Side-chain choices for a nanobody against a Fontibacillus phosphopantetheine attachment site

The target was a Fontibacillus protein annotated as a phosphopantetheine attachment site, and the sequence used may be one domain of it.

Target sequence: MNNTVYATIEATEIELLKIWRQLLNREVIDTTSNFFTLGCHSLLLVQAIEMIENKFNIRLSFETLLENLTIKDLVTVLHRESNGKVLIHETSNDNKKILNLLSDLDSLED

The binder was a nanobody, a single antibody domain of 113 residues with three binding loops, CDR1 to CDR3.

Starting sequence: QVQLQESGGGLVQAGGSLRLSCAASGNTSGLYDMGWYRQAPGKEREFVAAILLDRFTKYADSVKGRFTISRDNAKNTVYLQMNSLKPEDTAVYYCASIGNGYWGQGTQVTVSS

Predicted complex (target, then binder):
């Protein structure tokens, strides 16, 4: 089993939502809203490009992001540029956190 | 603290042109991304045009090919050239510093048929 899991359209949208929630510090985001309506500025969009590359190993140009100004549009772009094989990177830190939590729970016996 | 003031609105016949100006004053350093938004009666405010990092321009589909955003940094002023105006373009037009939360008070554009 490789460390990369192919994503559905729905899983890709969820990961992009997490990125935009972090960038905007906002829980409710309409995935069909234009980023400029959401209040994104150029620096924030550059940060999004870096976060998308870290998550999906796909580096979008600034122009590509400007041509695809909604989360739903970006889902389509990511799937198109990967020929439908979008990859979500899982990190060892997440796995280590789960193993550490399980170890802590075992030690709380009685 | 930044103040944005729009001007150049007015009444124009369909097919006509207007040029809106947005003068920025105060501490204008850091205003990298500027834009125009509009709000028609009974509608939500909508994106019209943006100029980003003094070079990248983006437009709403409804105005593409008719409107042009530009910027004169020596005058701290952003412009919106509006050509081939339609009654549907009737709205209050707002200048904004995108991401910084600064908005002008708006200028009325009315396009008569």
């Amino acid at each position: 089993m490789n460390n990369t899991v192919y994503a559905t359209i729905e899983a890709t949208e969820i990961e992009l939502l997490k990125i935009w929630r972090q960038l905007l510090n906002r829980e409710v985001i309409d995935t069909t809203s234009n980023f400029f309506t959401l209040g994104c500025h150029s620096l924030l969009l550059v940060q999004a490009i870096e976060m998308i590359e870290n998550k999906f190993n796909i580096r979008l140009s600034f122009e590509t992001l400007l041509e695809n100004l909604t989360i739903k549009d970006l889902v389509t772009v990511l799937h198109r540029e990967s020929n439908g094989k979008v990859l979500i990177h899982e990190t060892s830190n997440d796995n280590k956190k789960i193993l550490n939590l399980l170890s802590d729970l075992d030690s709380l016996e009685d | 603290q930044v103040q944005l003031q729009e001007s150049g609105g007015g009444l124009v016949q369909a097919g006509g042109s207007l040029r809106l100006s947005c003068a920025a004053s105060g501490n204008t350093s850091g205003l990298y991304d500027m834009g125009w938004y509009r709000q028609a009666p009974g509608k939500e405010r909508e994106f019209v045009a943006a100029i980003l990092l003094d070079r990248f321009t983006k437009y709403a589909d409804s105005v593409k090919g008719r409107f042009t955003i530009s910027r004169d940094n020596a005058k701290n002023t952003v412009y919106l050239q509006m050509n081939s105006l339609k009654p549907e373009d009737t709205a209050v037009y707002y200048c904004a510093s995108i991401g910084n939360g600064y908005w002008g008070q708006g200028t009325q554009v009315t396009v008569s048929s």

The site on the target comprised Phe36, Thr37, Ser42, Leu43, Phe62, Glu63, Leu66 and Glu67 in helices, and Asn34, Cys40, His41 and Leu69 in loops. Numbering runs sequentially along each chain and follows no antibody scheme. Nothing was measured: every structure and outcome here was computed. Each trial edited the best design so far, called the parent sequence, and was compared with it.

The first trial made the edit Y59N in CDR2, and predicted affinity improved. The model had been unable to place the starting nanobody on the target with confidence, but it could place this variant. Asn59 itself made no lasting contact with the target, so the contacts did not explain the gain, which may have been indirect. Asn59 entered the parent sequence.

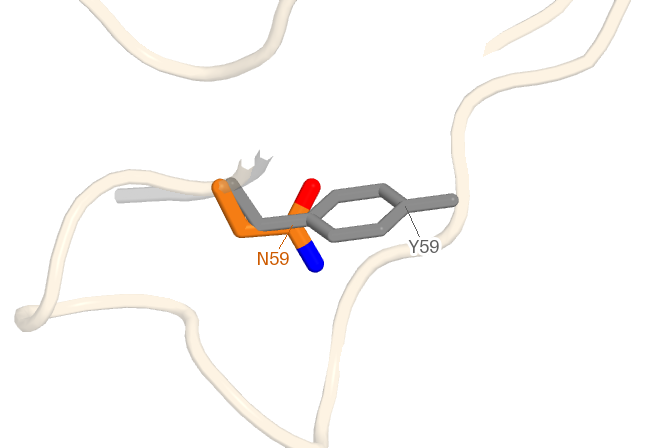
The Y59N edit, with no target residue near enough to draw; close-ups show the old side chain in gray, the new one in orange and target residues in blue. Each close-up shows one of several predicted models, with close polar atoms joined by dashes; the text counts only contacts that most of the models share.

The I98H edit in CDR3 seemed to hurt predicted binding. Ile98 had rested against the target's His41, whereas the histidine variant had no reliable placement. A polar ring may have been a poor substitute for an aliphatic side chain here, and Ile98 stayed.

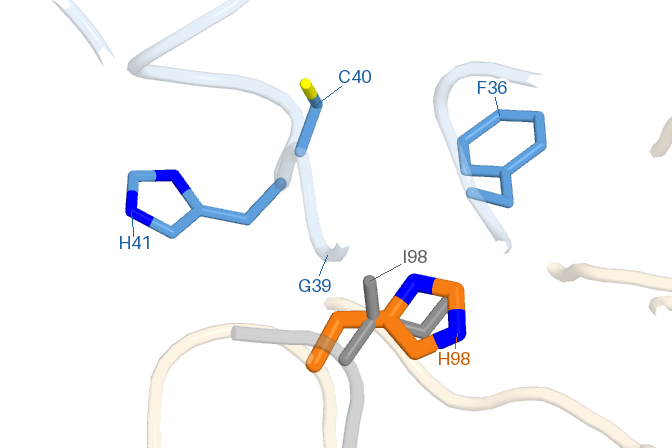
I98H laid onto the parent's pose, with target Phe36, Gly39, Cys40 and His41.

Together, A50L and L53F in CDR2 left the nanobody a much weaker predicted binder. Ala50 had touched the target's Phe36, and Leu53 its Ser42. With both enlarged, the model found no convincing pose. Crowding was a plausible cause, but neither edit could be blamed individually, and both were dropped.

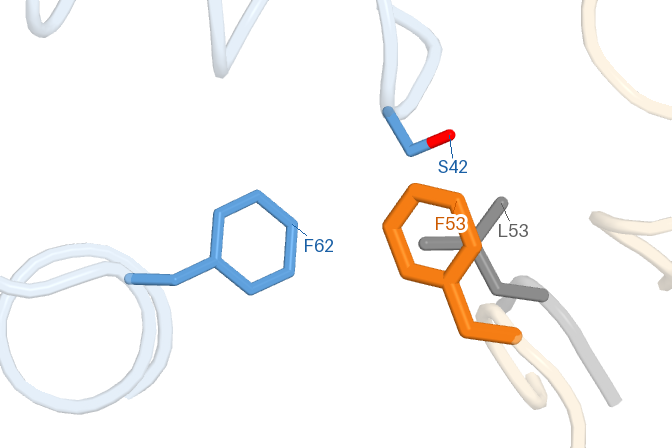
The L53F edit beside target Ser42 and Phe62.

The model estimated that D33E in CDR1 greatly diminished binding. Asp33 had packed against the target's Ser42 and hydrogen-bonded to both its side chain and its backbone. Glutamate preserved the charge, yet the pose became uncertain. Its extra methylene probably put the carboxylate out of register, since hydrogen bonds tolerate little error in distance or angle. Asp33 was retained.

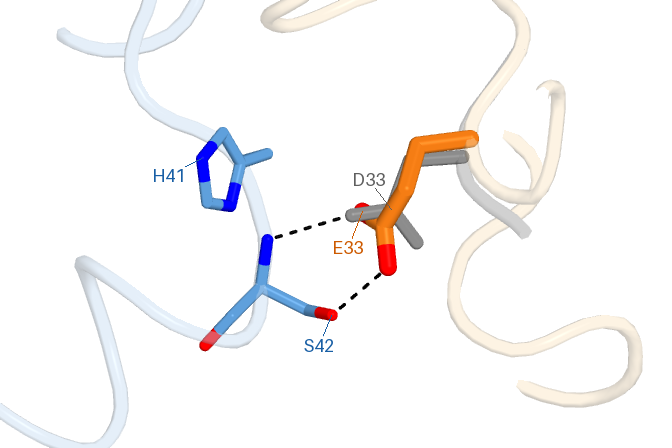
The D33E edit beside target His41 and Ser42.

When F56Q and K58Y were modeled together in CDR2, the complex was destabilized. Phe56 had lain against the target's Phe62 and Leu66. Lys58 had packed on target Phe36, Leu66 and Leu69, hydrogen-bonded to the Leu66 backbone and formed a salt bridge with Glu67. The variant, which could not be placed reliably, gave up both a hydrophobic ring and a positive charge, and either loss could have mattered. The pair was discarded.

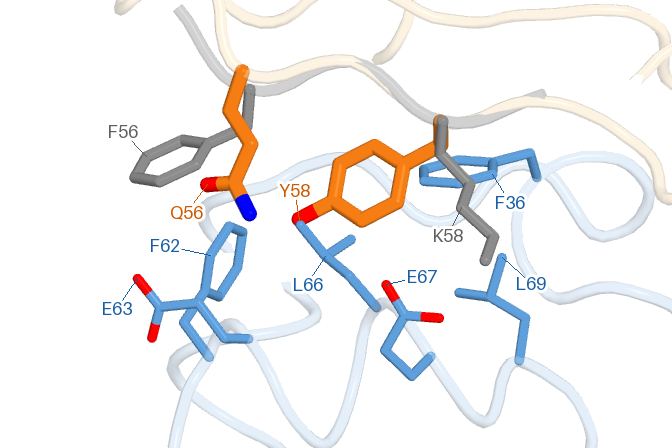
F56Q and K58Y laid onto the parent's pose, with target Phe36, Phe62, Glu63, Leu66, Glu67 and Leu69.

With D33A, predicted affinity was severely compromised. Alanine's methyl group cannot reproduce the hydrogen bonds from Asp33 to the target's Ser42, and no dependable pose emerged. Shortening this side chain had served no better than lengthening it, so the parent sequence stood.

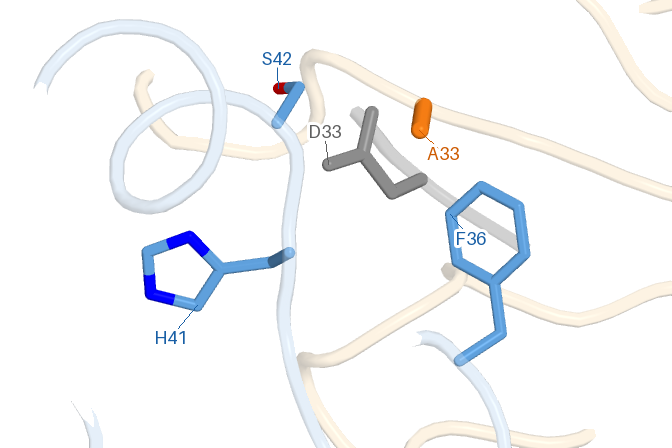
The D33A edit beside target Phe36, His41 and Ser42.

The D33F edit appeared to hurt modeled binding badly. It put a bulky ring with no polar atoms where aspartate had met the target's Ser42, and the placement again became uncertain. Added hydrophobic surface apparently could not replace well-aimed hydrogen bonds. The edit was rejected.

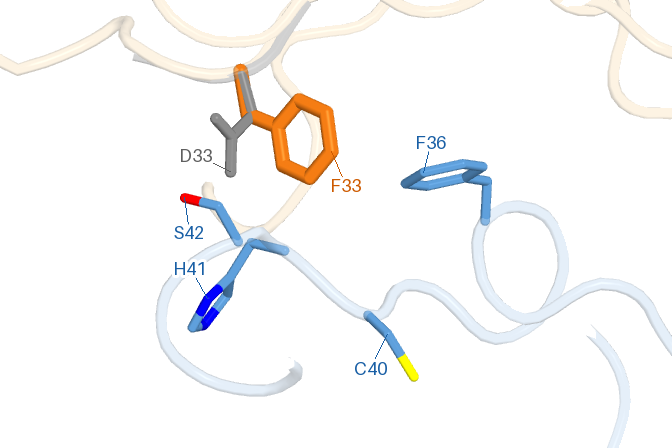
D33F laid onto the parent's pose, with target Phe36, Cys40, His41 and Ser42.

Combining D33T with F56R gave a far weaker binder in the prediction. Threonine can hydrogen-bond, but it is shorter than the aspartate that had reached the target's Ser42, and uncharged. Arginine brought a charge to the position that had faced target Phe62 and Leu66. No trustworthy pose remained. The result fitted the other substitutions of Asp33, although the two effects could not be separated, and neither edit was kept.

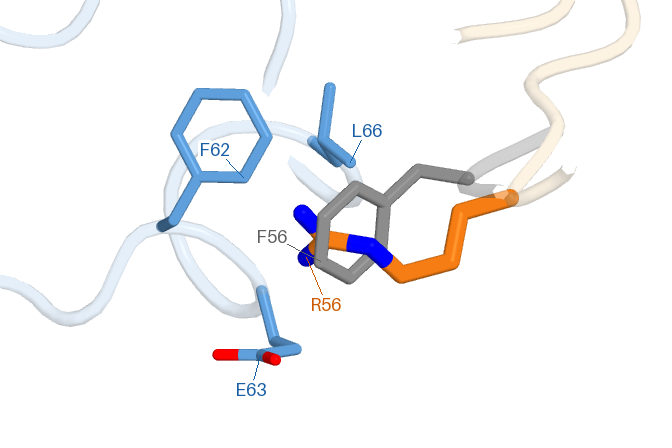
F56R laid onto the parent's pose, with target Phe62, Glu63 and Leu66.

By the model's estimate, I98M in CDR3 greatly boosted binding. Isoleucine had packed on the target's His41, while methionine packed on its Phe36. Elsewhere, the binder's Leu53 gained a contact with target Phe62, and its Ala50 lost touch with Phe36. Methionine is unbranched and flexible, and its sulfur sits well against aromatic rings, so it may have reached Phe36 in a way that isoleucine and histidine could not. Met98 joined the parent sequence.

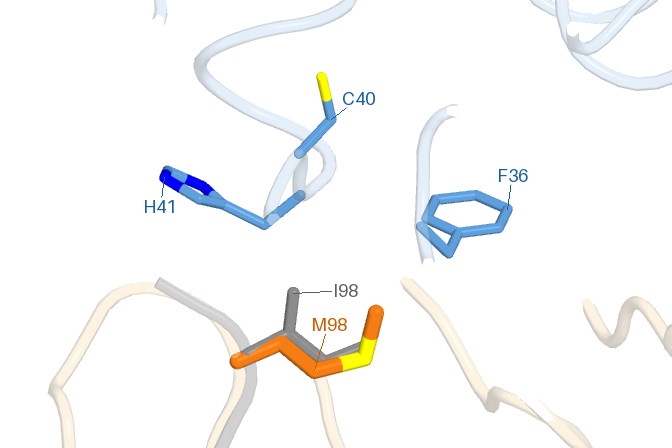
I98M with the old binder laid onto the new pose, beside target Phe36, Cys40 and His41.

When N27L was modeled in CDR1, the stability of the complex was essentially unaffected. Neither asparagine nor leucine held a persistent contact with the target, which probably explained why so different a side chain mattered so little. Asn27 remained.

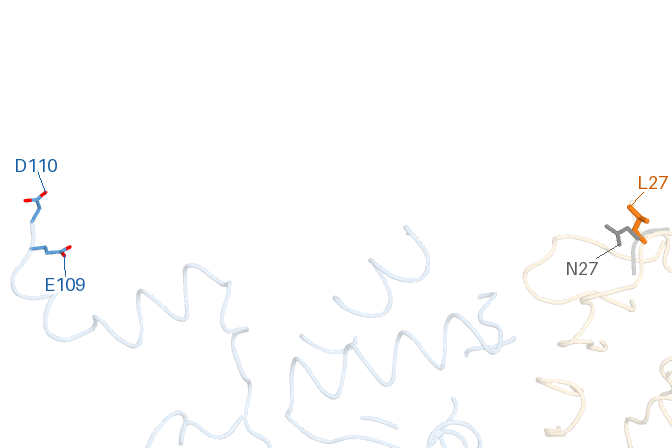
The N27L edit with target Glu109 and Asp110.

For L53K in CDR2, predicted affinity fell sharply. Leu53 had by now packed against both Ser42 and Phe62 of the target, and the lysine variant could not be positioned with confidence. Burying a charge beside a nonpolar surface costs the loss of its surrounding water, a likely reason for the drop. Leu53 was kept.

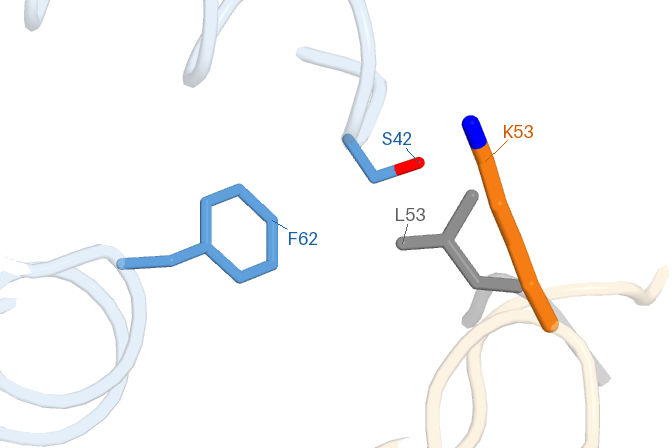
The L53K edit beside target Ser42 and Phe62.

The paired CDR3 edits G99L and N100Q seemed to help predicted binding. Gly99 had only grazed the target's His41, whereas Leu99 packed against both His41 and Leu43. Position 100 made no sustained contact as either asparagine or glutamine. The new hydrophobic packing was the likelier explanation, though this trial alone could not assign the credit. Both edits were carried forward.

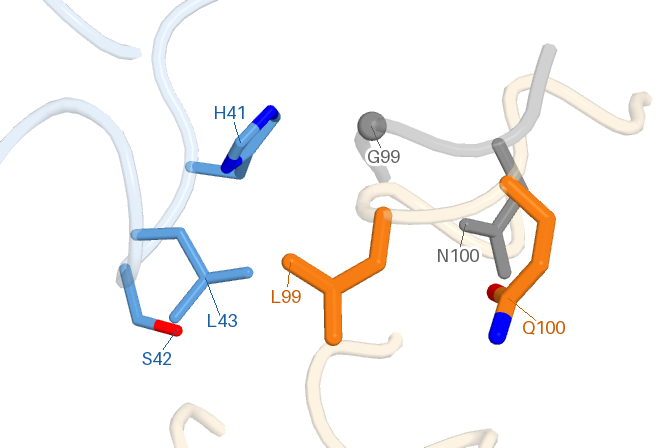
G99L and N100Q beside target His41, Ser42 and Leu43.

F56Y in CDR2 left the nanobody about as good a predicted binder as its parent. Tyrosine preserved the packing on target Phe62 and Leu66, and also packed against and hydrogen-bonded to Glu63. A surface hydrogen bond often just replaces one to water, which may be why it brought no clear gain. The parent sequence kept Phe56.

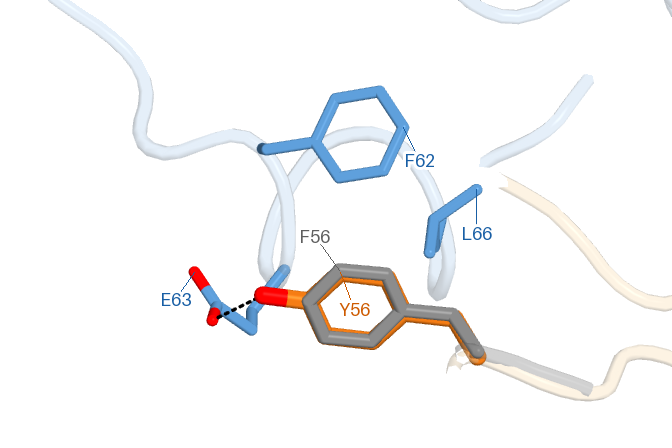
The F56Y edit beside target Phe62, Glu63 and Leu66.

The model estimated that the reversion M98I strongly diminished binding. Position 98 switched from the target's Phe36 back to His41, and the binder's Lys58 also lost its contact with Phe36. The preference for methionine thus held with Leu99 and Gln100 present, supporting the inference that packing around Phe36 was important. Met98 stayed.

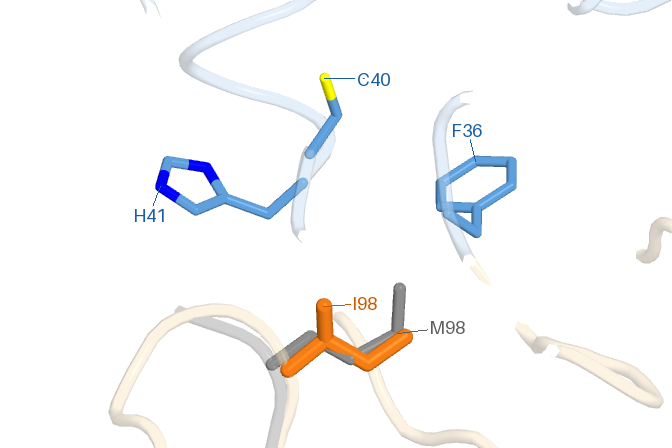
The M98I edit beside target Phe36, Cys40 and His41.

Modeling L52Q with F56D in CDR2 greatly destabilized the complex. Leu52 had packed on the target's Phe36 and Leu66, and Phe56 on its Phe62 and Leu66. With a polar and an acidic residue in their places, the pose was no longer credible. The hydrophobic patch had probably lost its cover, and Asp56 may also have been repelled by target Glu63. The share of each edit was unknown, and both were set aside.

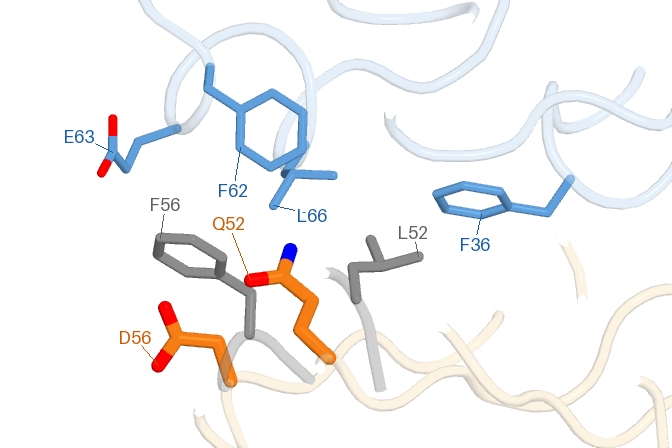
L52Q and F56D laid onto the parent's pose, with target Phe36, Phe62, Glu63 and Leu66.

With K58Y alone, predicted affinity declined. Tyrosine still packed on the target's Phe36 and Leu69, but the packing on Leu66, the hydrogen bond to its backbone and the salt bridge to Glu67 all disappeared. Lysine seemed suited to this position because its carbon chain could lie on hydrophobic residues while its charged tip found polar partners. Lys58 was retained.

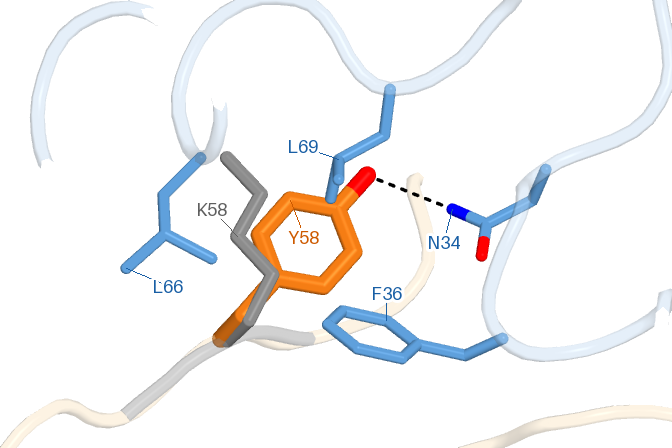
K58Y with the old binder laid onto the new pose, beside target Asn34, Phe36, Leu66 and Leu69.

The reversion L99G appeared to hurt modeled binding. The packing on target His41 and Leu43 shrank to a faint touch on His41. Because Gln100 remained in place, this trial isolated a contribution from the leucine, and Leu99 was kept.

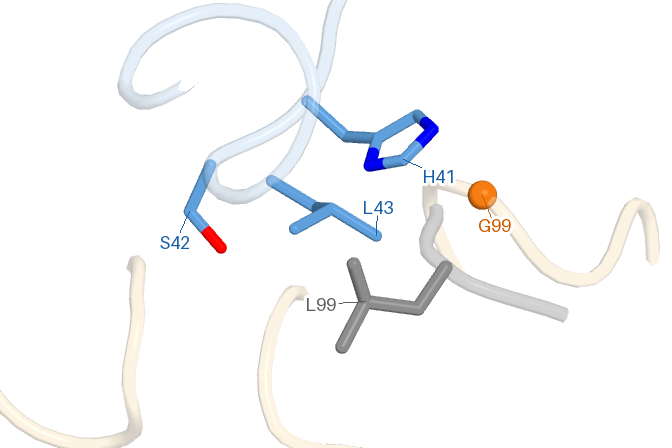
The L99G edit beside target His41, Ser42 and Leu43.

The best design overall carried Y59N, I98M, G99L and N100Q. It was predicted to bind far better than the starting nanobody, and its interface was modeled with confidence.

Final sequence: QVQLQESGGGLVQAGGSLRLSCAASGNTSGLYDMGWYRQAPGKEREFVAAILLDRFTKNADSVKGRFTISRDNAKNTVYLQMNSLKPEDTAVYYCASMLQGYWGQGTQVTVSS

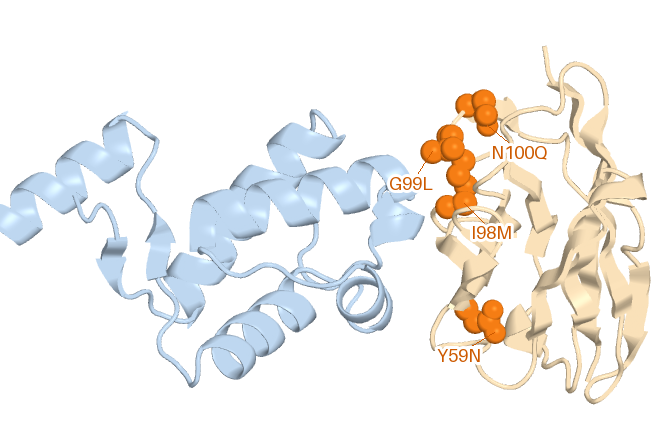
The final complex, with the target in pale blue, the binder in pale orange and the side chains that differ from the start as orange spheres.

The predictions favored a binder that covered the target's hydrophobic residues and supplied precise polar partners beside them. In CDR3, that meant a flexible Met98 against target Phe36 and a hydrophobic Leu99 against His41 and Leu43. In CDR2, it meant nonpolar Leu52 and Leu53 and an aromatic residue at 56, either phenylalanine or tyrosine, over target Phe36, Phe62 and Leu66. The binder's framework residues Tyr37 and Phe47, which were never varied, also packed on Phe36 and hydrogen-bonded to the target at Phe36 and Thr37, respectively. The favored polar partners were a short, acidic Asp33 for target Ser42 and a long, basic Lys58 for Glu67 and the Leu66 backbone. Asn59 was preferred to tyrosine despite making no steady contact.

The predictions argued against replacing Asp33, even with glutamate, and against lysine at 53, tyrosine at 58, isoleucine or histidine at 98, and glycine at 99. On the weaker evidence of paired edits, they also disfavored enlarging positions 50 and 53 together, and trading the hydrophobic side chains at 52 and 56 for strongly polar or charged ones.